The starting design was an antibody Fv modelled against a DUF551 domain-containing protein.

Target sequence: MIDEKKITEASDAYIGYPKEVDEGVETSMRRDAFRAGVEWFKQALWHDASEEPQVAKQILVQWLNEGEVDYEVDWVYPGVDWCIYVKNNNIIKWCYIDNLH

Starting design: VH: EVQLQQSGAELVRPGASVKLSCKASGYTFTNFNMHWVKQTPVHGLEWIGAILPKYGQTVYNQKFKGKATLTADISSTTAYMELRSLTSEDSAVYFCISDNKVYNLEYWGQGTTLTVSS VL: DIVMTQSPSSLAVSAGEKVTLSCKSSQSLGYEGDPRVYLAWYQQKPGLSPTLLIYWASNRYSGVPDRFTGSGSGTDFTLTITSVQAEDLAVYYCKQYFSLPTFGGGTKLEIK

Here is the predicted structure of the unmutated complex.
Amino acid sequence: MIDEKKITEASDAYIGYPKEVDEGVETSMRRDAFRAGVEWFKQALWHDASEEPQVAKQILVQWLNEGEVDYEVDWVYPGVDWCIYVKNNNIIKWCYIDNLH
Amino acid sequence: EVQLQQSGAELVRPGASVKLSCKASGYTFTNFNMHWVKQTPVHGLEWIGAILPKYGQTVYNQKFKGKATLTADISSTTAYMELRSLTSEDSAVYFCISDNKVYNLEYWGQGTTLTVSS
Amino acid sequence: DIVMTQSPSSLAVSAGEKVTLSCKSSQSLGYEGDPRVYLAWYQQKPGLSPTLLIYWASNRYSGVPDRFTGSGSGTDFTLTITSVQAEDLAVYYCKQYFSLPTFGGGTKLEIK
Repeated sequence: MIDEKKITEASDAYIGYPKEVDEGVETSMRRDAFRAGVEWFKQALWHDASEEPQVAKQILVQWLNEGEVDYEVDWVYPGVDWCIYVKNNNIIKWCYIDNLH
Repeated sequence: EVQLQQSGAELVRPGASVKLSCKASGYTFTNFNMHWVKQTPVHGLEWIGAILPKYGQTVYNQKFKGKATLTADISSTTAYMELRSLTSEDSAVYFCISDNKVYNLEYWGQGTTLTVSS
Repeated sequence: DIVMTQSPSSLAVSAGEKVTLSCKSSQSLGYEGDPRVYLAWYQQKPGLSPTLLIYWASNRYSGVPDRFTGSGSGTDFTLTITSVQAEDLAVYYCKQYFSLPTFGGGTKLEIK
């Protein structure tokens, strides 16, 4: 996992203002860089369901509930066949809860 | 008021099979995993295996593969453990345990004593 | 399998005394760089089912008195009872749940 804190720190350093402050061109460019950093972090956070998590860890899963994305917290029990779990529950992505704080 | 009510004591002969039951109440059966543990004076507590409803799976301690078969009936909220080809080594107290590690919840049945004697 | 070794196998103490029970694992019970330790302690009073005392090595389960303290890291863990009471007569087990669960052999505590 890429260092999420470095991304957040870089974005915070670029903003310098509350979001409701009037924009100039330079301020707009800083806001765009911050949003790009946040978006990169969101994508790096989630693992595809094909990647197996460490056991005995709490995870947040994205799963398809009747065609819509839903979320659930689970604990990865040792001895589980991950591929069967993914198939039985329509898991599409997951992340470790500890990475969310 | 969570309860795990285990079936009564069993006295069986070597070579037979036995099916022990664990009736759960007071919680949503499929939100928890059901484990089984064997207790003897010589070996203490030994984990046998678990049924994991969310995973659609059953996992076993290698020592008990071929000896124990774990099943569950969701509609009656009852878990079962079948022990086959019984020997005196299978004489023990057997516990069912329901847990949810997401919330760190754990409940134990009262135990079932199995005696295997000729 | 992760082997859990408890000591002593038994001991007898007077009410009010401090007791320390040892549990050792054949390997670390957590991931490198992760503070979580996958170790639990159980109390089994005579004729009763085991009850969970401690999870994650040091967290008291609901309703467990403050006199029970779990500690340790790496492969060495302890359960401490700071002022033993008559009702603490039991066998105490440790269990790892980092992999497929295994229990220690237990420590029998008697109160005189």

Residues are numbered sequentially along each chain, not by an antibody convention. All structures were predicted, and every effect reported here rests on a computed assessment of the interface, not on measurement.

The Fv sat over the target loop running from W75 to D81. Heavy-chain N33, H35, Y55, D99 and K101 surrounded target Y77, while heavy-chain K101 and V102 and light-chain Y38 and Y97 lay against target W75. CDR-H2 also reached the strand carrying target E72 and D74 and the helix carrying I84 to N89. CDR-L1 met a second target loop, Q54 to Q58. Each round tested a change against the reference, the best design up to that point.

## Round 1: heavy-chain N33→D

N33, in CDR-H1, hydrogen-bonded to target Y77 and packed against it. Changing it to aspartate yielded a predicted binder about equivalent to the reference, which was retained. D33 only grazed Y77, and heavy-chain Y55 and D99 lost hydrogen bonds to the target. Heavy-chain W47 and V59 gained packing on Y77, which may have compensated.

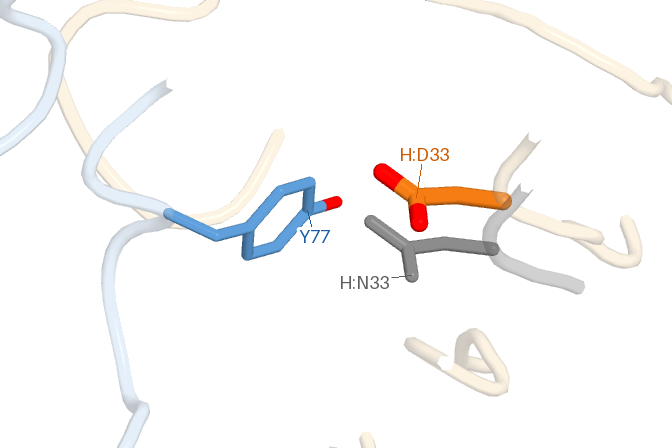
Heavy-chain N33→D beside target Y77, with the old side chain in gray, the new one in orange and the target in blue. Only one of the repeated predictions is pictured each time, with dashes for its possible hydrogen bonds; the text counts only contacts that most of the models share.

## Round 2: heavy-chain Q57→K

Q57, in CDR-H2, packed against target V80, D81 and I84 and hydrogen-bonded to the D81 backbone. For lysine here, the predicted binding verdict was unfavorable, and Q57 stayed. The variant could not be placed with confidence, so its contacts are unknown. A neutral amide may fit this partly nonpolar patch better than a charge, despite the nearby aspartate.

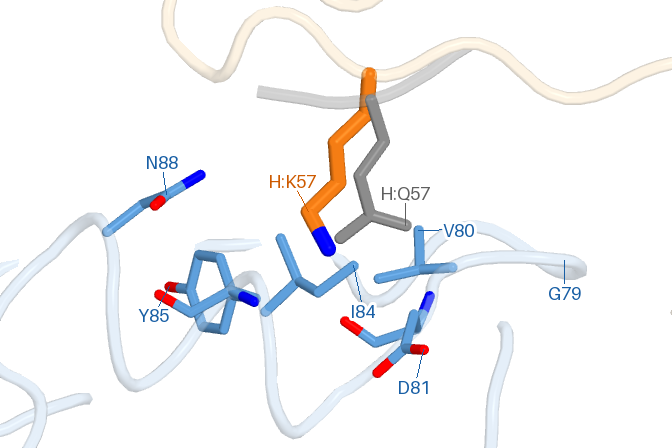
Heavy-chain Q57→K, laid onto the earlier design's pose, near target V80, D81 and I84.

## Round 3: light-chain Y38→N

Y38, in CDR-L1, hydrogen-bonded to the backbone of target A56 and packed against A56 and W75. Next to the reference, the asparagine variant was predicted to bind better, and it became the new reference. N38 made little contact with either residue, but heavy-chain K54 gained a salt bridge to target D74, and light-chain R36 a hydrogen bond to target Q58. Removing the ring may have let the surrounding loops settle more favorably.

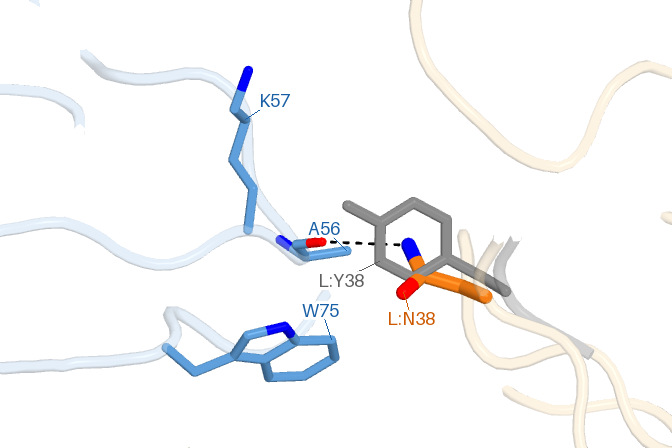
Light-chain Y38→N beside target A56, K57 and W75.

## Round 4: heavy-chain D99→E

D99, in CDR-H3, hydrogen-bonded to target Y77 and packed against it. According to the prediction, the glutamate variant bound much like the reference, so D99 was kept. E99 preserved both interactions, although heavy-chain N33 stopped packing on target Y77 and heavy-chain V102 on target W75. Either length of acidic side chain appeared able to engage the tyrosine.

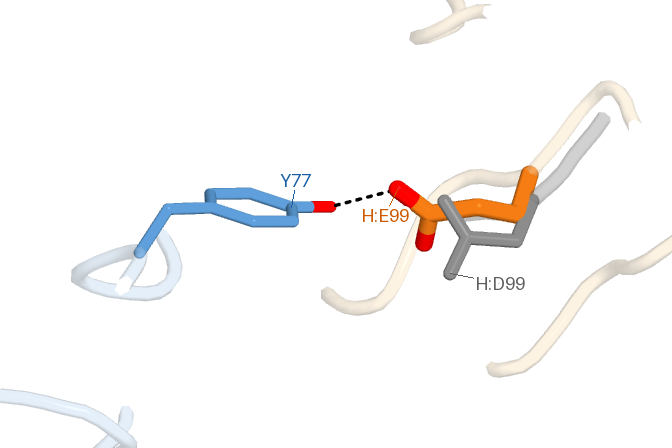
Heavy-chain D99→E beside target Y77.

## Round 5: light-chain N38→D

N38 was only in marginal contact with target A56 and W75. Aspartate in its place was predicted to disfavor complex formation and was not adopted. D38 touched the same residues just as lightly, so the contacts offered no explanation. A carboxylate may be costly beside a methyl group, a ring and backbone carbonyls, since it cannot donate a hydrogen bond as an amide can.

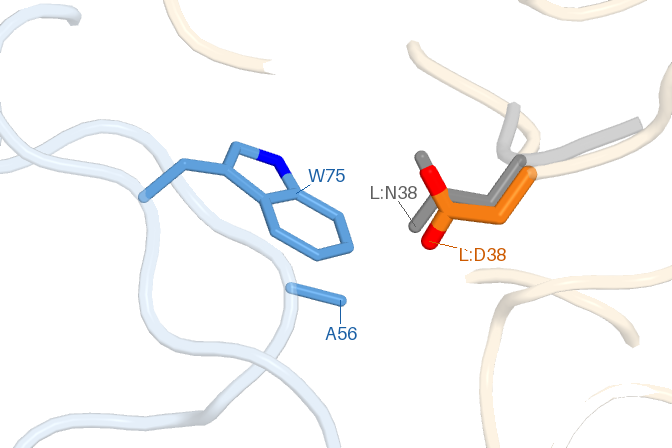
Light-chain N38→D beside target A56 and W75.

## Round 6: heavy-chain N33→R

Arginine replaced N33, which still packed against target Y77 and hydrogen-bonded to it. Predicted binding was, in short, far worse, and the reference stood. No reliable pose emerged. The long, charged side chain probably could not be accommodated among the residues already crowding Y77.

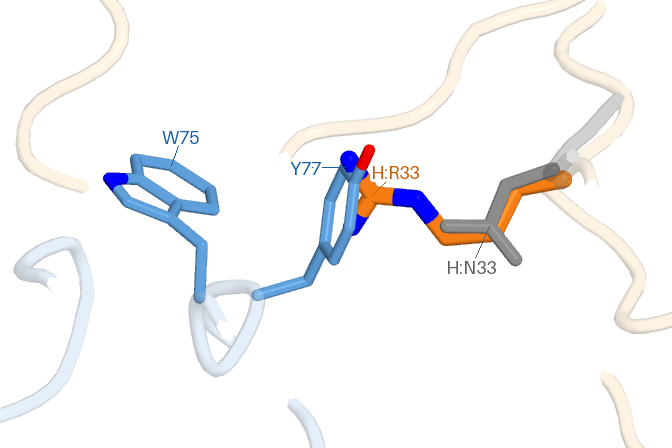
Heavy-chain N33→R, laid onto the earlier design's pose, near target W75 and Y77.

## Round 7: heavy-chain L52→M

L52, in CDR-H2, scarcely reached target Y77 and V80. Methionine at this position yielded a tighter predicted binder, which became the reference. M52 packed against both residues, suggesting that its longer, flexible side chain filled nonpolar space that branched leucine had left open. The gain came even though heavy-chain N33 lost its hydrogen bond to target Y77, and light-chain R36 its bond to target Q58.

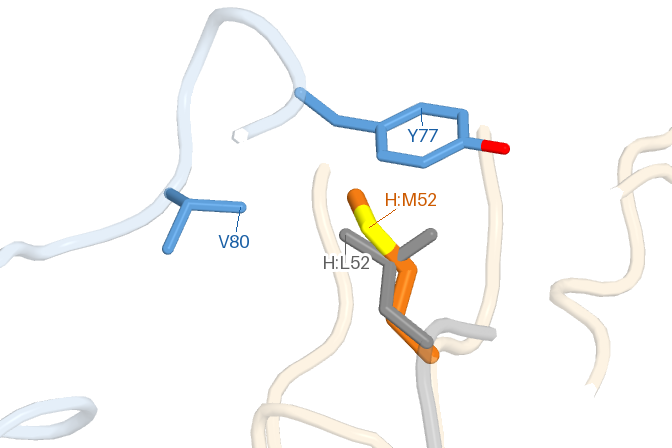
Heavy-chain L52→M beside target Y77 and V80.

## Round 8: light-chain Y97→G

Y97, in CDR-L3, packed against target W75. For glycine, the computed verdict on binding was strongly unfavorable, and Y97 remained. G97 hardly met target A56, W75 or P78. The hydrogen bond that light-chain N38 made to the target A56 backbone in the current reference was also lost. Having no side chain at all may have loosened CDR-L3 and unsettled its neighbors.

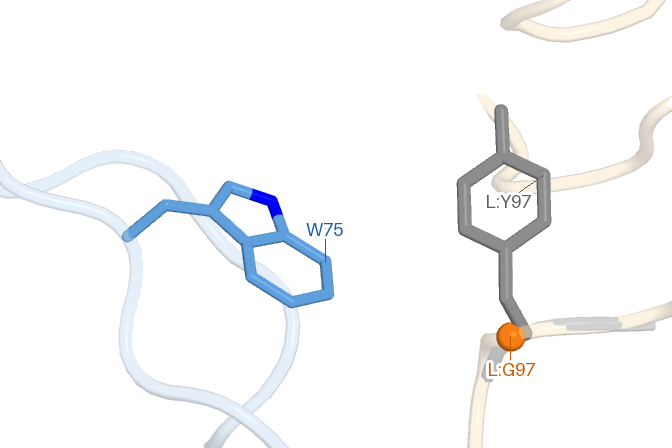
Light-chain Y97→G beside target W75.

## Round 9: light-chain Y97→W

The same tyrosine, resting on target W75, was enlarged to tryptophan. Compared with the reference, this variant was expected to bind far worse, and it was dropped. W97 packed against target W75, Y77 and P78, but heavy-chain N33 and H35 lost their packing on Y77, as did heavy-chain V102 on W75. The larger ring seems to have made its contacts at the heavy chain's expense.

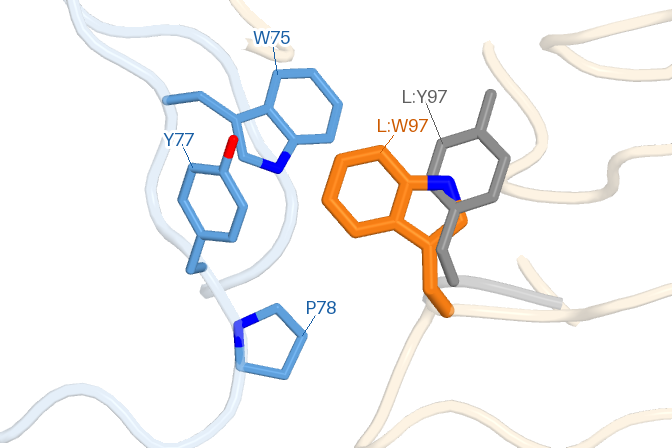
Light-chain Y97→W beside target W75, Y77 and P78.

## Round 10: light-chain N38→Y

This change restored the original tyrosine in place of N38, which was hydrogen-bonded to the backbone of target A56. The prediction had the variant binding worse than the reference, so N38 was retained. Y38 kept the hydrogen bond and added packing on target A56 and W75. Those contacts did not explain the decline, but the result agreed with round 3 in favoring the smaller amide.

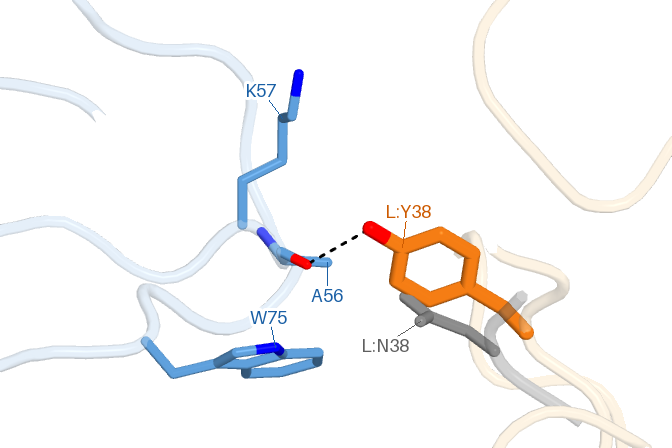
Light-chain N38→Y beside target A56, K57 and W75.

## Round 11: light-chain Y97→D

Aspartate replaced Y97, the ring that lay against target W75. The change was predicted to leave complex formation largely unaffected, and the reference was kept. Like glycine, D97 made only glancing contact with target A56, W75 and P78, but light-chain R36 regained its hydrogen bond to target Q58. That may have offset the lost packing. The ring was apparently dispensable, although the contacts did not fully explain why aspartate and glycine differed so much.

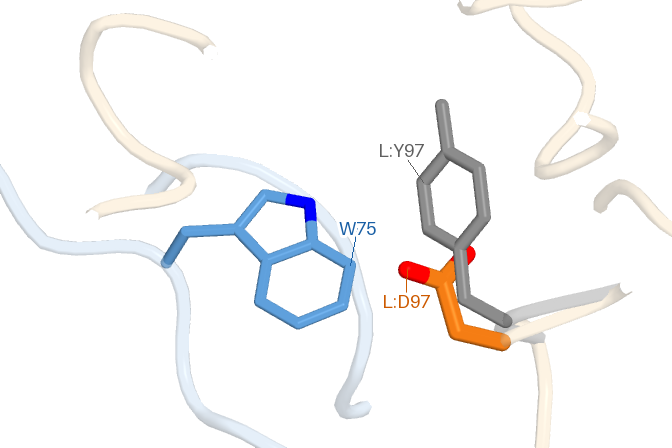
Light-chain Y97→D beside target W75.

## Round 12: heavy-chain N33→D

The change from round 1 was repeated on a reference carrying light-chain N38 and heavy-chain M52, in which N33 only packed against target Y77. In brief, predicted binding was far worse, and N33 stayed. D33 held no stable contact with the target. Heavy-chain Y55 and D99 lost their packing on Y77 and heavy-chain K101 its backbone hydrogen bond to it, although Y55 gained a backbone hydrogen bond to target N88. Tolerance of a charge here seemed to depend on the background, and the compensating packing of round 1 did not appear.

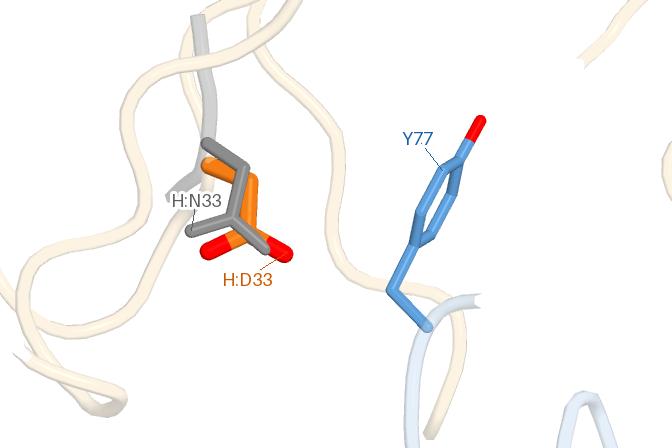
Heavy-chain N33→D beside target Y77.

## Round 13: heavy-chain G56→R

G56, in CDR-H2, lay at the edge of contact with target N88. Introducing arginine gave a binder predicted to be tighter, and it became the reference. R56 packed against N88 and hydrogen-bonded to its backbone. The long side chain probably extended the interface onto a part of the helix that glycine could not engage.

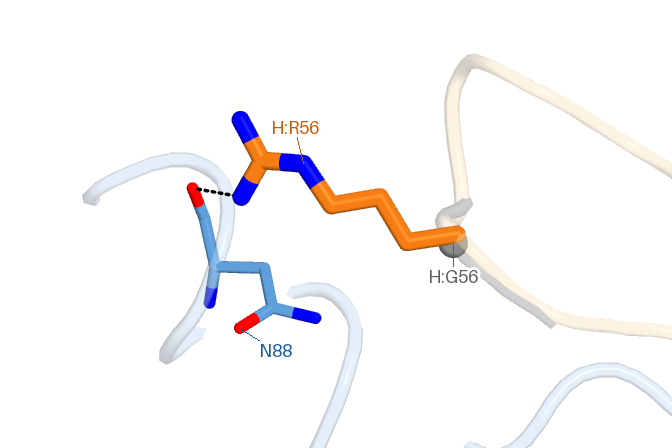
Heavy-chain G56→R beside target N88.

## Round 14: heavy-chain V102→E

V102, in CDR-H3, packed against target V73, D74 and W75 and hydrogen-bonded through its backbone to target Q58. The modelled binding verdict on glutamate was unfavorable, and valine was kept. E102 retained these contacts but brought a negative charge close to target D74. Repulsion likely outweighed the packing gained by heavy-chain M52 on target V80 and light-chain W56 on target Q58.

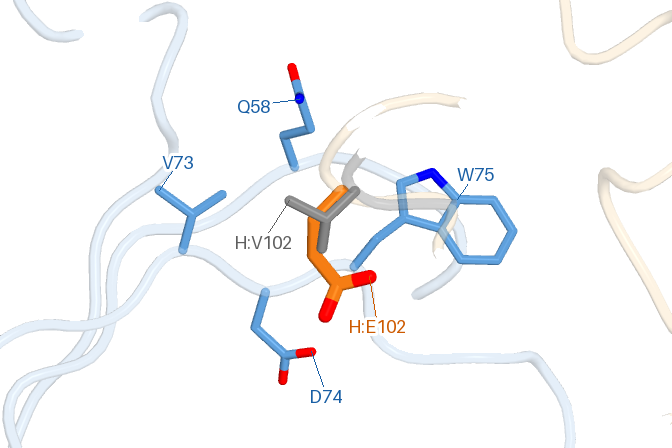
Heavy-chain V102→E beside target Q58, V73, D74 and W75.

## Round 15: light-chain Y31→I

Y31, in CDR-L1, packed against target Q54 and K57 and hydrogen-bonded to the backbone of target V55. Relative to the reference, the isoleucine variant was predicted to bind worse, and it was not carried forward. I31 only brushed Q54 and K57, and the salt bridge from light-chain D34 to target K57 disappeared. Isoleucine probably lacked both the reach and the hydroxyl needed to hold this loop.

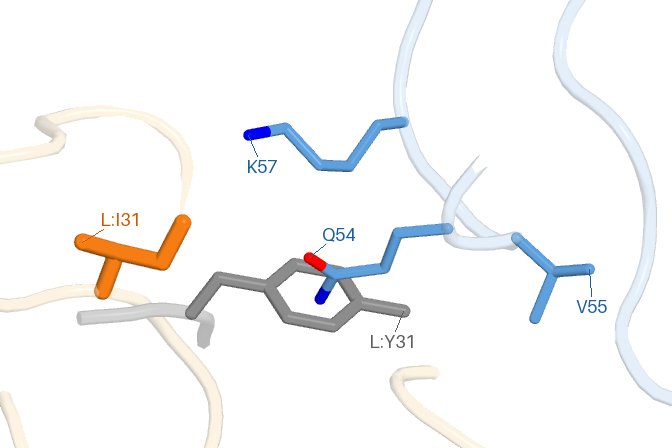
Light-chain Y31→I beside target Q54, V55 and K57.

## The resulting design

The best design overall came from round 13 and combined light-chain Y38→N with heavy-chain L52→M and G56→R. It was predicted to bind far better than the starting design, with moderate confidence in the modelled interface.

Final design: VH: EVQLQQSGAELVRPGASVKLSCKASGYTFTNFNMHWVKQTPVHGLEWIGAIMPKYRQTVYNQKFKGKATLTADISSTTAYMELRSLTSEDSAVYFCISDNKVYNLEYWGQGTTLTVSS VL: DIVMTQSPSSLAVSAGEKVTLSCKSSQSLGYEGDPRVNLAWYQQKPGLSPTLLIYWASNRYSGVPDRFTGSGSGTDFTLTITSVQAEDLAVYYCKQYFSLPTFGGGTKLEIK

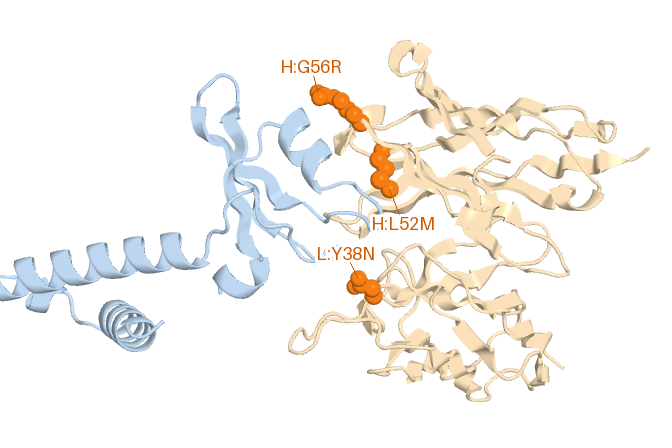
The whole final complex, with the target in pale blue, the binder in pale orange and the side chains that differ from the start as orange spheres.

The predictions favored a binder that enclosed target Y77 and W75. Around Y77, they favored a small, neutral amide at heavy-chain 33, a flexible nonpolar methionine at 52 and either acid at 99, alongside H35, Y55 and K101, which were never varied. Beside W75, they favored valine over glutamate at heavy-chain 102 and accepted tyrosine or aspartate at light-chain 97.

Toward the target helix, the preferred heavy-chain residues were glutamine at 57 and arginine at 56, reaching target N88, while heavy-chain K54 paired with target E72 and D74. Along the target loop from Q54 to Q58, light-chain 31 did better with tyrosine and light-chain 38 with asparagine, both hydrogen-bonding to the target backbone.

The predictions argued against a charge at heavy-chain 33, lysine at heavy-chain 57 and an acid facing target D74. In the light chain, they disfavored isoleucine at 31, aspartate or tyrosine at 38, and glycine or tryptophan at 97. Larger rings at light-chain 38 and 97 touched more of the target yet fared worse, so added contact alone was a poor guide.